Designing a minibinder against a PadR family transcriptional regulator

The target was a PadR family transcriptional regulator from Alphaproteobacteria.

Target sequence: MGQATPYELKAQADEGVGHFWSFSRAILYKEPARLEKLGLLHASQEQTGRRRINYAITKKGRQALSDWLNDPVDSETEIRDLGLLKLFFAASGSLAALNHLIQGKITAHSERLANYQAIKQTIKPEGDALYSLAALEMGLRFEAMSVAFWTDMAKRKIKLPD

Starting binder sequence: SRRRHRRLVERLVAQIQELYPGMTEQEVADLRAEAENQTDAELEAEIAIAQGGDSELSSLSPEAAYPLAMYN

Here is the predicted structure of the unmutated complex.
């Protein structure tokens, strides 16, 4: 559909892109109006019912999106993993704290992996969804690798000498 | 505190309704439930975004590209 409300936009993010790009809820409600002021979206208001504002992309908006997609990605990927940071400093903590960290990370990544697997099964692998599935596959690989890593850490006997 | 948290939740809900009037009672309830699960710091950040002025960036951000792509 070429028209949607900010509420629908947020709901769709929660089912897809929100898994790898965190959007503020406030910005998703705020941004469409700004884009309309710039001529990149066209706003229309329903004449009956709740008289909601719906947005659709303009020709200028399609050009701006195309230009953005053509820009090279020149930023480095940043990983900010608190669990890994605590693992790095684990010599300053107790073995019990380390074990709790490891088990928590296994649980968290296993839950996300199961979530992503379930989402994948709801997506028909054709058309535009192929790009969404490609992004989801990266998430599946990351969570599976993370489970494997933290499971291996649980099997290692990393502790101070007696 | 619980009282401060509730005030932040209701402030954010009010700000979002101002940004997009015409939300259904269910949509407002969903928004409130989601906000109640956020920390005070997260709520404060969301409120600041809702109250802030428009972006003056010359190029698109991911936050602009997403609605453009979804409305296409």
């Amino acid at each position: 559909m070429g028209q949607a409300t900010p509420y629908e936009l947020k709901a769709q993010a929660d089912e897809g892109v929100g898994h790898f790009w965190s959007f503020s809820r406030a910005i998703l409600y705020k941004e469409p109006a700004r884009l309309e002021k710039l001529g990149l979206l066209h706003a229309s208001q329903e004449q009956t019912g709740r008289r909601r504002i719906n947005y659709a992309i303009t020709k200028k908006g399609r050009q701006a999106l195309s230009d953005w997609l053509n820009d090279p990605v020149d930023s480095e990927t940043e990983i900010r993993d608190l669990g890994l940071l605590k693992l790095f400093f684990a010599a300053s903590g107790s073995l019990a704290a380390l074990n709790h960290l490891i088990q928590g990370k296994i649980t968290a990544h296993s839950e996300r992996l199961a979530n992503y697997q379930a989402i994948k099964q709801t997506i028909k692998p054709e058309g535009d969804a192929l790009y969404s599935l490609a992004a989801l596959e990266m998430g599946l690989r990351f969570e599976a690798m993370s489970v494997a890593f933290w499971t291996d850490m649980a099997k290692r006997k990393i502790k101070l000498p007696d | 505190s619980r009282r401060r948290h509730r005030r932040l939740v209701e402030r954010l809900v009010a700000q979002i309704q101002e940004l997009y009037p015409g939300m259904t009672e269910q949509e407002v309830a969903d928004l409130r439930a989601e906000a109640e699960n956020q920390t005070d710091a997260e709520l404060e950040a969301e409120i600041a975004i809702a109250q802030g002025g428009d972006s003056e960036l010359s190029s698109l951000s991911p936050e602009a590209a997403y609605p453009l792509a979804m409305y296409n």

Every structure and binding outcome described here was predicted by computation, and none was measured.

1. The first mutant changed the binder's I to K at position 16, L to T at 19, E to Q at 46 and L to E at 60. Predicted affinity fell sharply, and the starting design was kept. Originally, I16 and L19 lay against target Y29, E46 hydrogen-bonded to target S24 and the adjoining backbone, and L60 rested on target A64 and W68. The mutant could not be placed reliably. Losing hydrophobic side chains was a plausible cause, but no single replacement could be blamed.

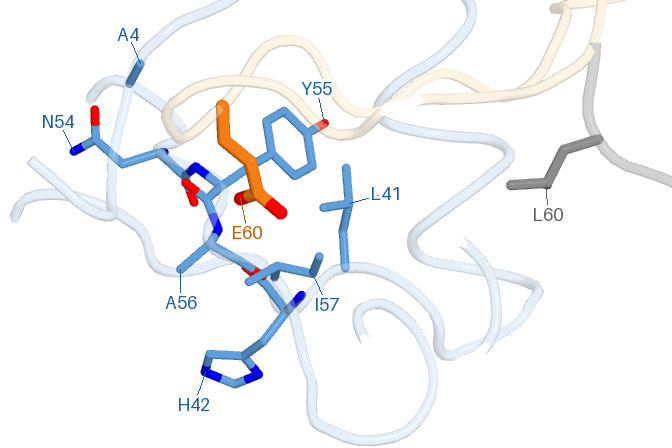
L to E at position 60, overlaid on the earlier pose with target L41, Y55 and I57, showing the old side chain in gray, the new in orange and target residues in blue. Throughout, dashed lines are the polar contacts of just the one model drawn; only those that persist from model to model count as bonds in the text.

2. Replacing Y to N at position 20 left predicted affinity about level and was not retained. The tyrosine had touched target T5, P6, Y29 and I53 and hydrogen-bonded to the I53 backbone. Asparagine reached only target P6, but binder P21 took up contact with I53, perhaps compensating.

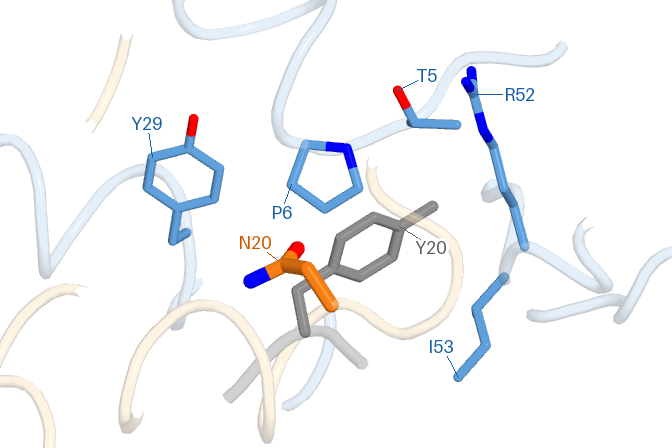
Y to N at position 20, with target T5, P6, Y29 and I53.

3. With E to D at position 27 and P to A at 67, the mutant scored below the starting design and was dropped. Binder E27 had formed a salt bridge with target R52, and P67 had nestled against target L9 and L35. Either smaller side chain might have fallen short of its partners, but the new pose was too uncertain to tell.

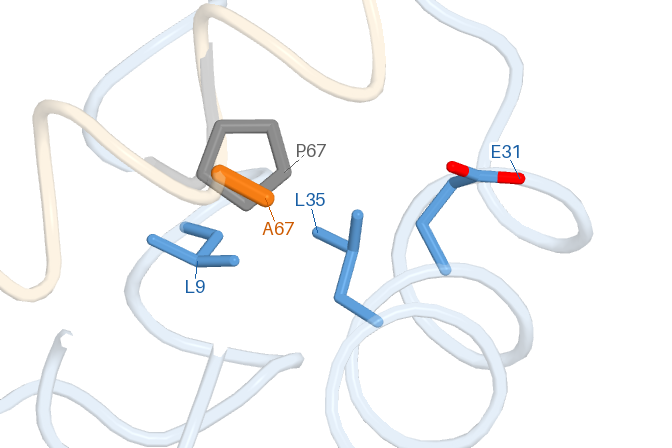
P to A at position 67, with target L9, E31 and L35.

4. The next mutant combined I to L at position 16 with A to S at 64. It was predicted to bind more tightly and became the best design so far. Leucine kept the contacts with target A26 and Y29 and also reached R25. Serine hydrogen-bonded to target E31 and R34, charged residues that alanine had only grazed. Either replacement could have supplied the gain.

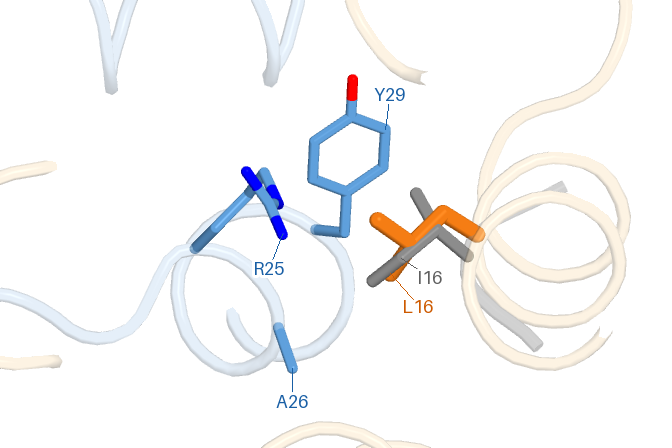
I to L at position 16, with target R25, A26 and Y29.

5. After Y to R at position 71, the modelled interaction got weaker, so tyrosine stayed. Its ring had sat among target A4, L9, P32, L41, Y55 and A56, with a backbone-to-backbone hydrogen bond to target I57. Arginine bonded to the backbone of target G2 and Y55 but lost L9, P32 and the I57 bond. This largely nonpolar pocket seemed to suit a ring better than a flexible, charged chain.

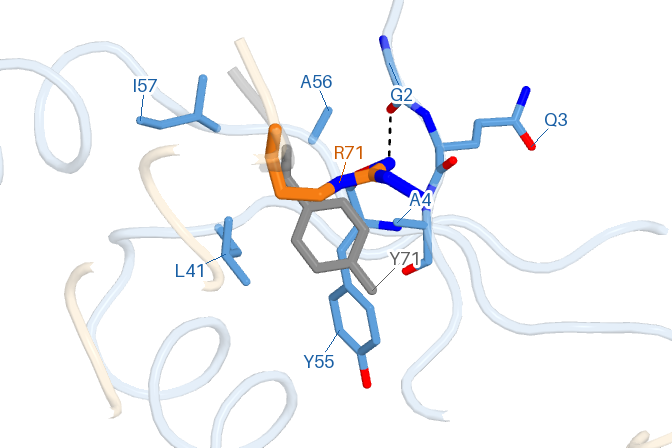
Y to R at position 71, with target G2, A4, L41, Y55 and I57.

6. This mutant carried D to G at position 54, L to S at 60, P to Q at 62 and Y to A at 71. It scored far below the best design so far and was discarded. Binder D54 had paired with target K37, L60 and P62 had lain against target W68, and Y71 had filled its pocket. No dependable pose emerged, possibly because so much nonpolar surface was removed at once.

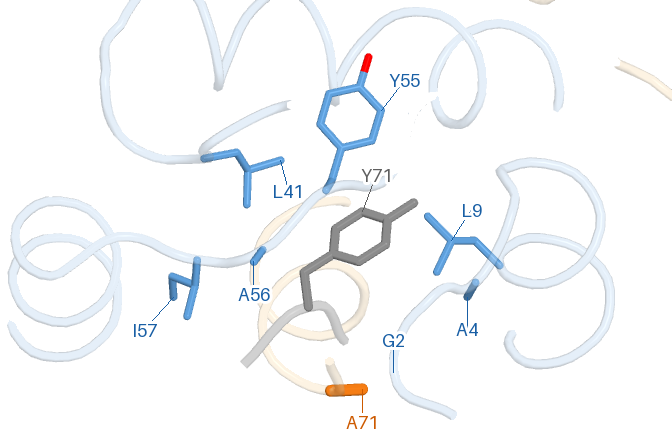
Y to A at position 71, overlaid on the earlier pose with target A4, L9, L41 and Y55.

7. On its own, G to Y at position 52 made predicted affinity fall steeply, and glycine was kept. This binder loop residue had hydrogen-bonded through its backbone to target K30, whereas the mutant's placement was unresolved. Glycine permits backbone angles that other residues resist, so the loop may have needed that freedom, or lacked room for a ring.

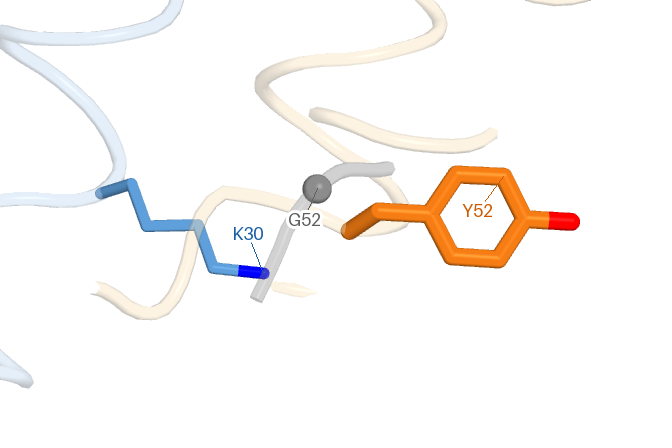
G to Y at position 52, with target K30.

8. With A to L at position 35, predicted affinity rose, and the replacement was carried forward. Both side chains only brushed target R25, so direct contact did not explain the gain. Elsewhere, binder L31 settled against target Y7 and binder E46 against target S24, while binder Q38 lost its hydrogen bond to target R25. A small repositioning of the helices may have helped.

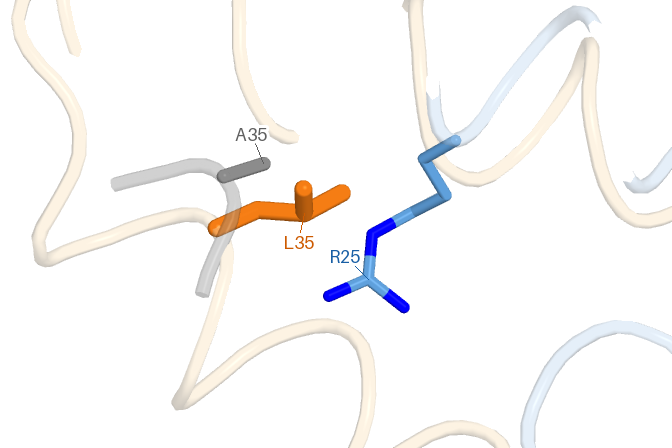
A to L at position 35, with target R25.

9. Four replacements came together: Y to T at position 20, E to D at 34, L to S at 57 and P to T at 67. The modelled interaction got stronger, making this the best design so far. Binder T67 added target P32 to proline's contacts with E31 and L35, and the smaller binder T20 still touched target P6 and Y29. Binder D34 kept a hydrogen bond to target Y7 but gave up the salt bridge to R25, while binder S57 made no lasting contact. A closer fit at 67 was one possible explanation, though its effect was not isolated.

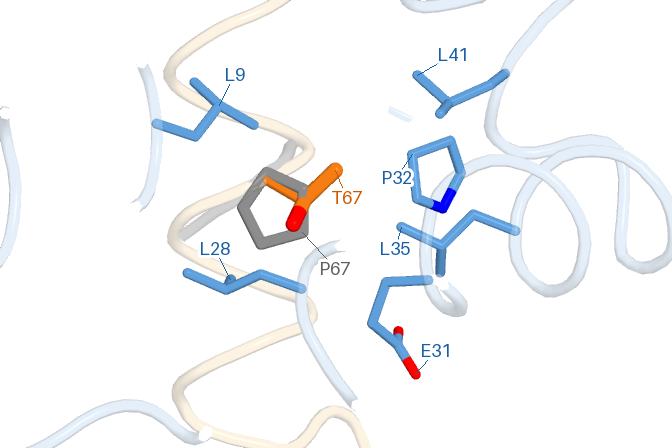
P to T at position 67, with target E31, P32 and L35.

10. Pairing D to N at position 54 with P to A at 62 left predicted affinity essentially unchanged, and neither was adopted. Asparagine lost aspartate's contact with target R34, which instead hydrogen-bonded to the backbone of binder S57. Alanine met target W21 as proline had. Neither the charge nor the proline ring appeared essential.

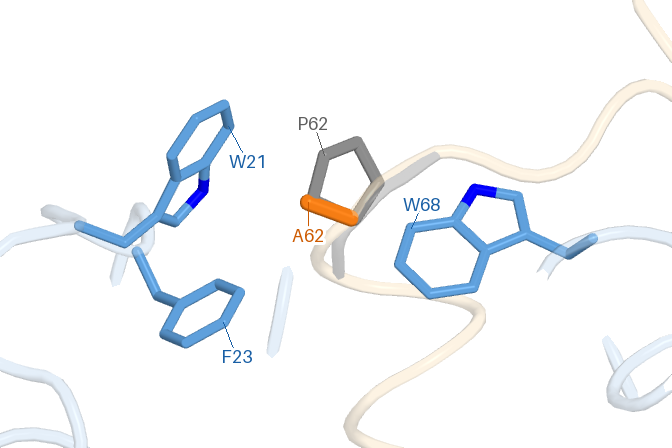
P to A at position 62, with target W21, F23 and W68.

11. A mutant with N to T at position 72 scored about level with the best design so far and was set aside. Asparagine had leaned on target I57, whereas threonine only skimmed target G2, I57 and L65. The binder's terminal side chain apparently contributed little.

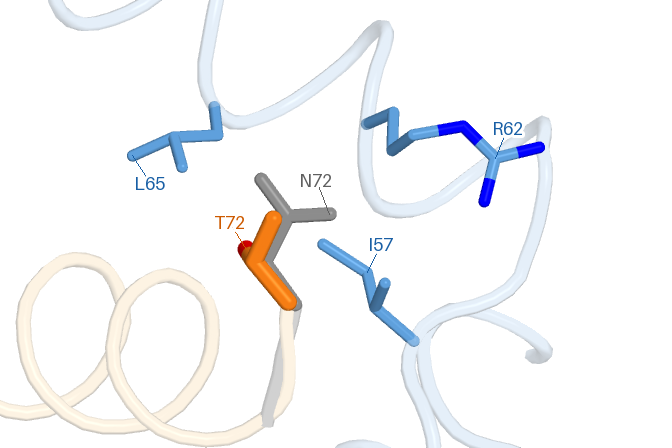
N to T at position 72, with target I57, R62 and L65.

12. Given E to D at position 46 and Y to L at 71, the binder was predicted to bind more weakly, and both were dropped. Glutamate had hydrogen-bonded to target S24 and the backbone of R25 and A26, at the start of a helix, where a carboxylate is often favorable. The shorter aspartate traded these bonds for a salt bridge with target R25. Leucine stayed in the pocket but lost target P32 and the hydrogen bonds to target A4 and I57. Either set of losses could have mattered.

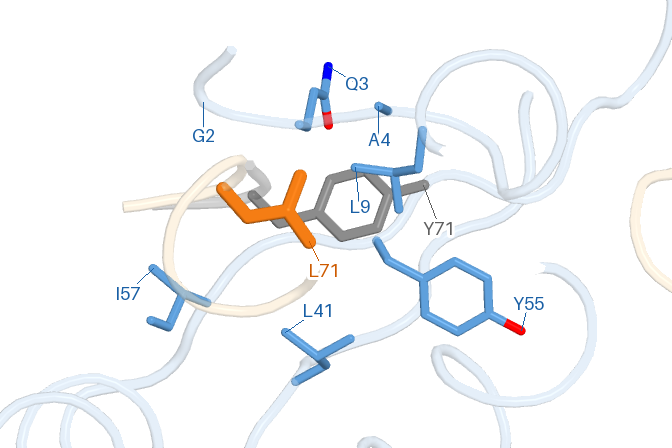
Y to L at position 71, with target A4, L9, L41, Y55 and I57.

13. The mutant with D to V at position 30 and Y to V at 66 was far inferior by the score and was rejected. Binder Y66 had spanned target L9, A13, F23 and L28, hydrogen-bonding to the backbone of L9 and A13. Valine reached only F23. At position 30, contact with target Y7 became marginal. Removing the tyrosine looked like the greater loss, though it was not tested alone.

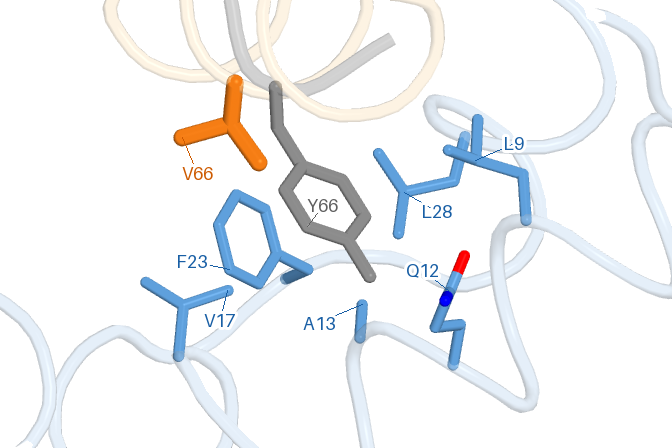
Y to V at position 66, with target L9, A13, F23 and L28.

14. Next came E to K at position 27, D to E at 30, T to R at 67 and L to F at 68. The modelled interaction got much weaker, and none was kept. Lysine removed the salt bridge to target R52, and binder E30 no longer held target Y7. Arginine added hydrogen bonds to the backbone of target P6 and L28, while phenylalanine kept leucine's partners, target L35, L40, L41, I57 and L65. The charge reversal, or crowding by the larger side chains, may have outweighed the new bonds.

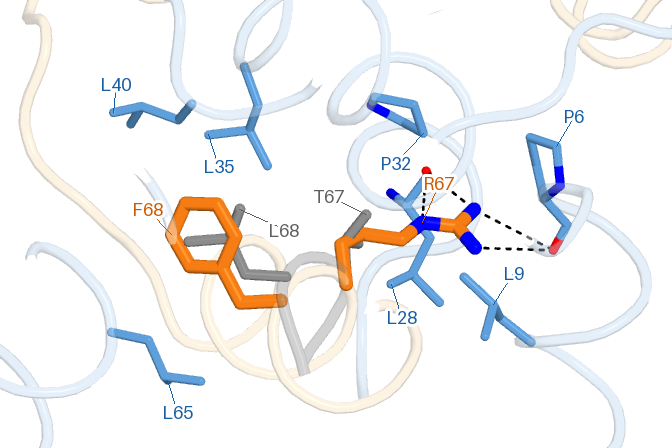
T to R at position 67 and L to F at 68, with target P6, L28, L35, L40 and L65.

15. Reverting L to I at position 16 made predicted affinity fall a long way, so leucine remained. Both isomers touched target R25 and Y29, and those contacts did not explain the difference. However, binder T20 lost target Y29, binder L31 lost target R25, and binder D34 lost its hydrogen bond to target Y7. Isoleucine branches closer to the backbone and may have disturbed the surrounding fit. This suggested that leucine had contributed to the gain in mutant 4.

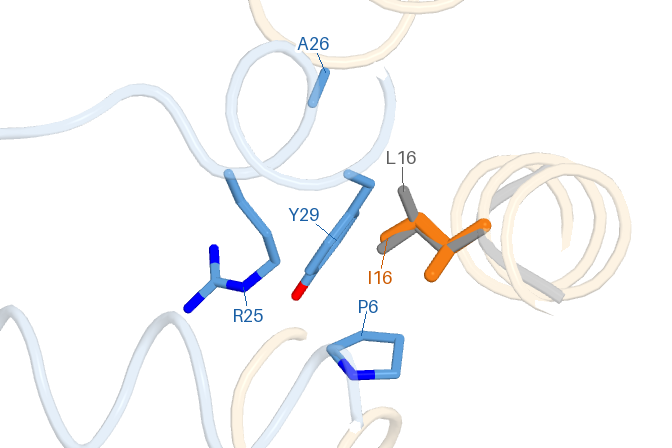
L to I at position 16, with target P6, R25, A26 and Y29.

16. Another mutant combined L to G at position 16, G to I at 22, L to F at 60 and E to L at 63. It was predicted to bind far more weakly and was discarded. Binder G22 had made a backbone hydrogen bond to target R50, and binder E63 had bonded to the backbone of target S24, which a leucine side chain cannot do. Glycine at 16 removed the side chain facing target Y29, and phenylalanine added bulk where leucine had met target W68. Without a trustworthy pose, the cause remained open.

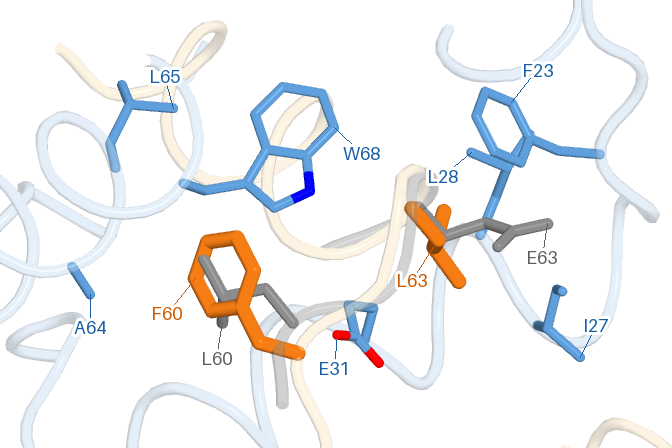
E to L at position 63 and L to F at 60, with target F23, I27, L28, A64 and W68.

17. With T to Q at position 24 and E to T at 63, predicted affinity held steady, and the best design so far stood. Glutamine preserved the contact with target R50. Threonine at 63 lost the bond to target S24 but still lay against target F23, I27 and L28. That bond seemed dispensable, although new contacts from binder E27 to target T5 and Y7 may have offset its loss.

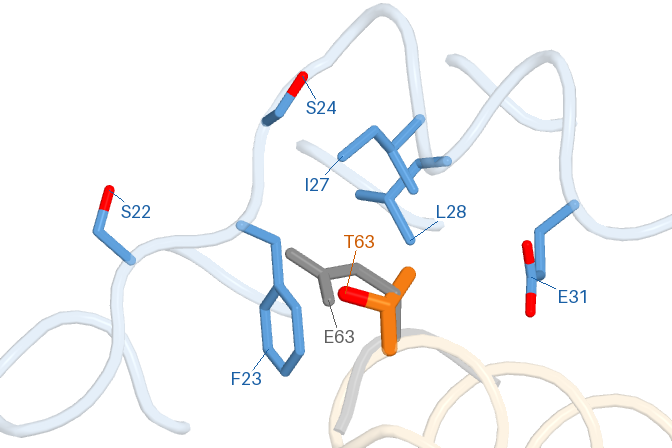
E to T at position 63, with target F23, S24, I27 and L28.

18. Combining T to Y at position 20 with L to V at 35 made no clear difference to the modelled interaction, and neither was retained. Tyrosine added contact with target T5, while binder P21 lost target I53. Valine touched target R25 as leucine had. As in mutant 2, a ring at position 20 offered no evident advantage.

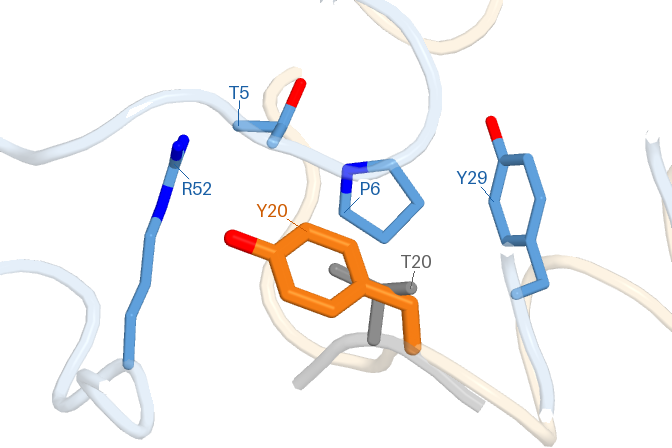
T to Y at position 20, with target T5, P6 and Y29.

19. A mutant with L to V at position 16 and D to Y at 30 scored far below the best design so far and was dropped. Valine kept target Y29 but lost R25, and binder L19 and T20 both lost contact with target Y29. Tyrosine lay against target Y7 and K10 and hydrogen-bonded to target D14. Valine branches like isoleucine, so the result fitted a preference for leucine at 16, though the tyrosine could also have hurt.

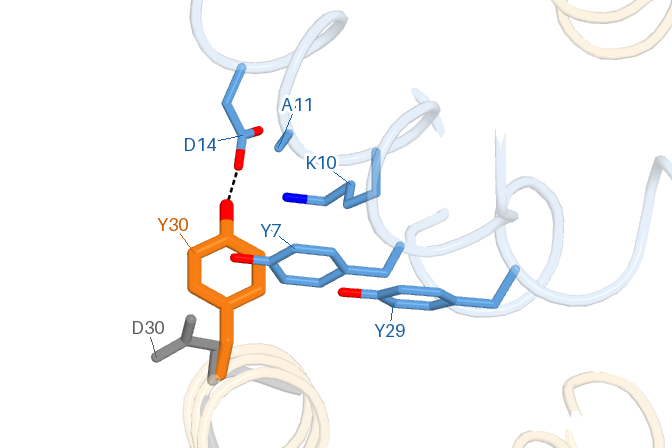
D to Y at position 30, with the earlier binder overlaid on the new pose beside target Y7, K10 and D14.

The best design overall was mutant 9, which scored far above the start and had a confidently predicted interface. It carried I to L at position 16, Y to T at 20, E to D at 34, A to L at 35, L to S at 57, A to S at 64 and P to T at 67.

Final binder sequence: SRRRHRRLVERLVAQLQELTPGMTEQEVADLRADLENQTDAELEAEIAIAQGGDSESSSLSPESAYTLAMYN

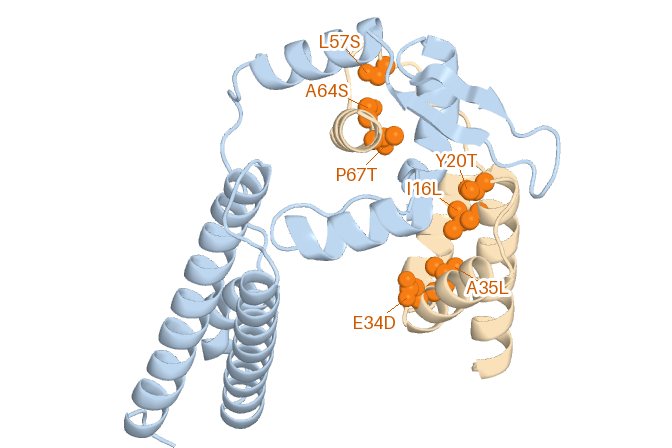
The whole final complex, with the target in pale blue, the binder in pale orange and the side chains that differ from the start as orange spheres.

For this target, the predictions favored a binder whose fourth helix covered the nonpolar surface around target L9, F23, L35 and L41. Tyrosine was preferred at binder position 71 and probably at 66, where it combined ring packing with hydrogen bonds to the target backbone. Leucine at 68 and small hydroxyl-bearing residues at 64 and 67 completed this face, although none was tested alone. Around target R25 and Y29, the clearest preferences were for leucine at binder position 16 and for leucine over alanine at 35. The predictions also favored glycine at binder position 52 and, less certainly, glutamate at 27 and 46, facing target R52 and S24, and leucine at 60 against target W68.

Binder positions 20, 24, 54, 62 and 72 each tolerated some change, as did 63 when it became threonine. The replacements to avoid, by these predictions, were isoleucine and probably smaller residues at 16, a bulky ring at 52, arginine at 71, and combinations that removed the tyrosine at 66 or 71 or the glutamate at 27 or 46.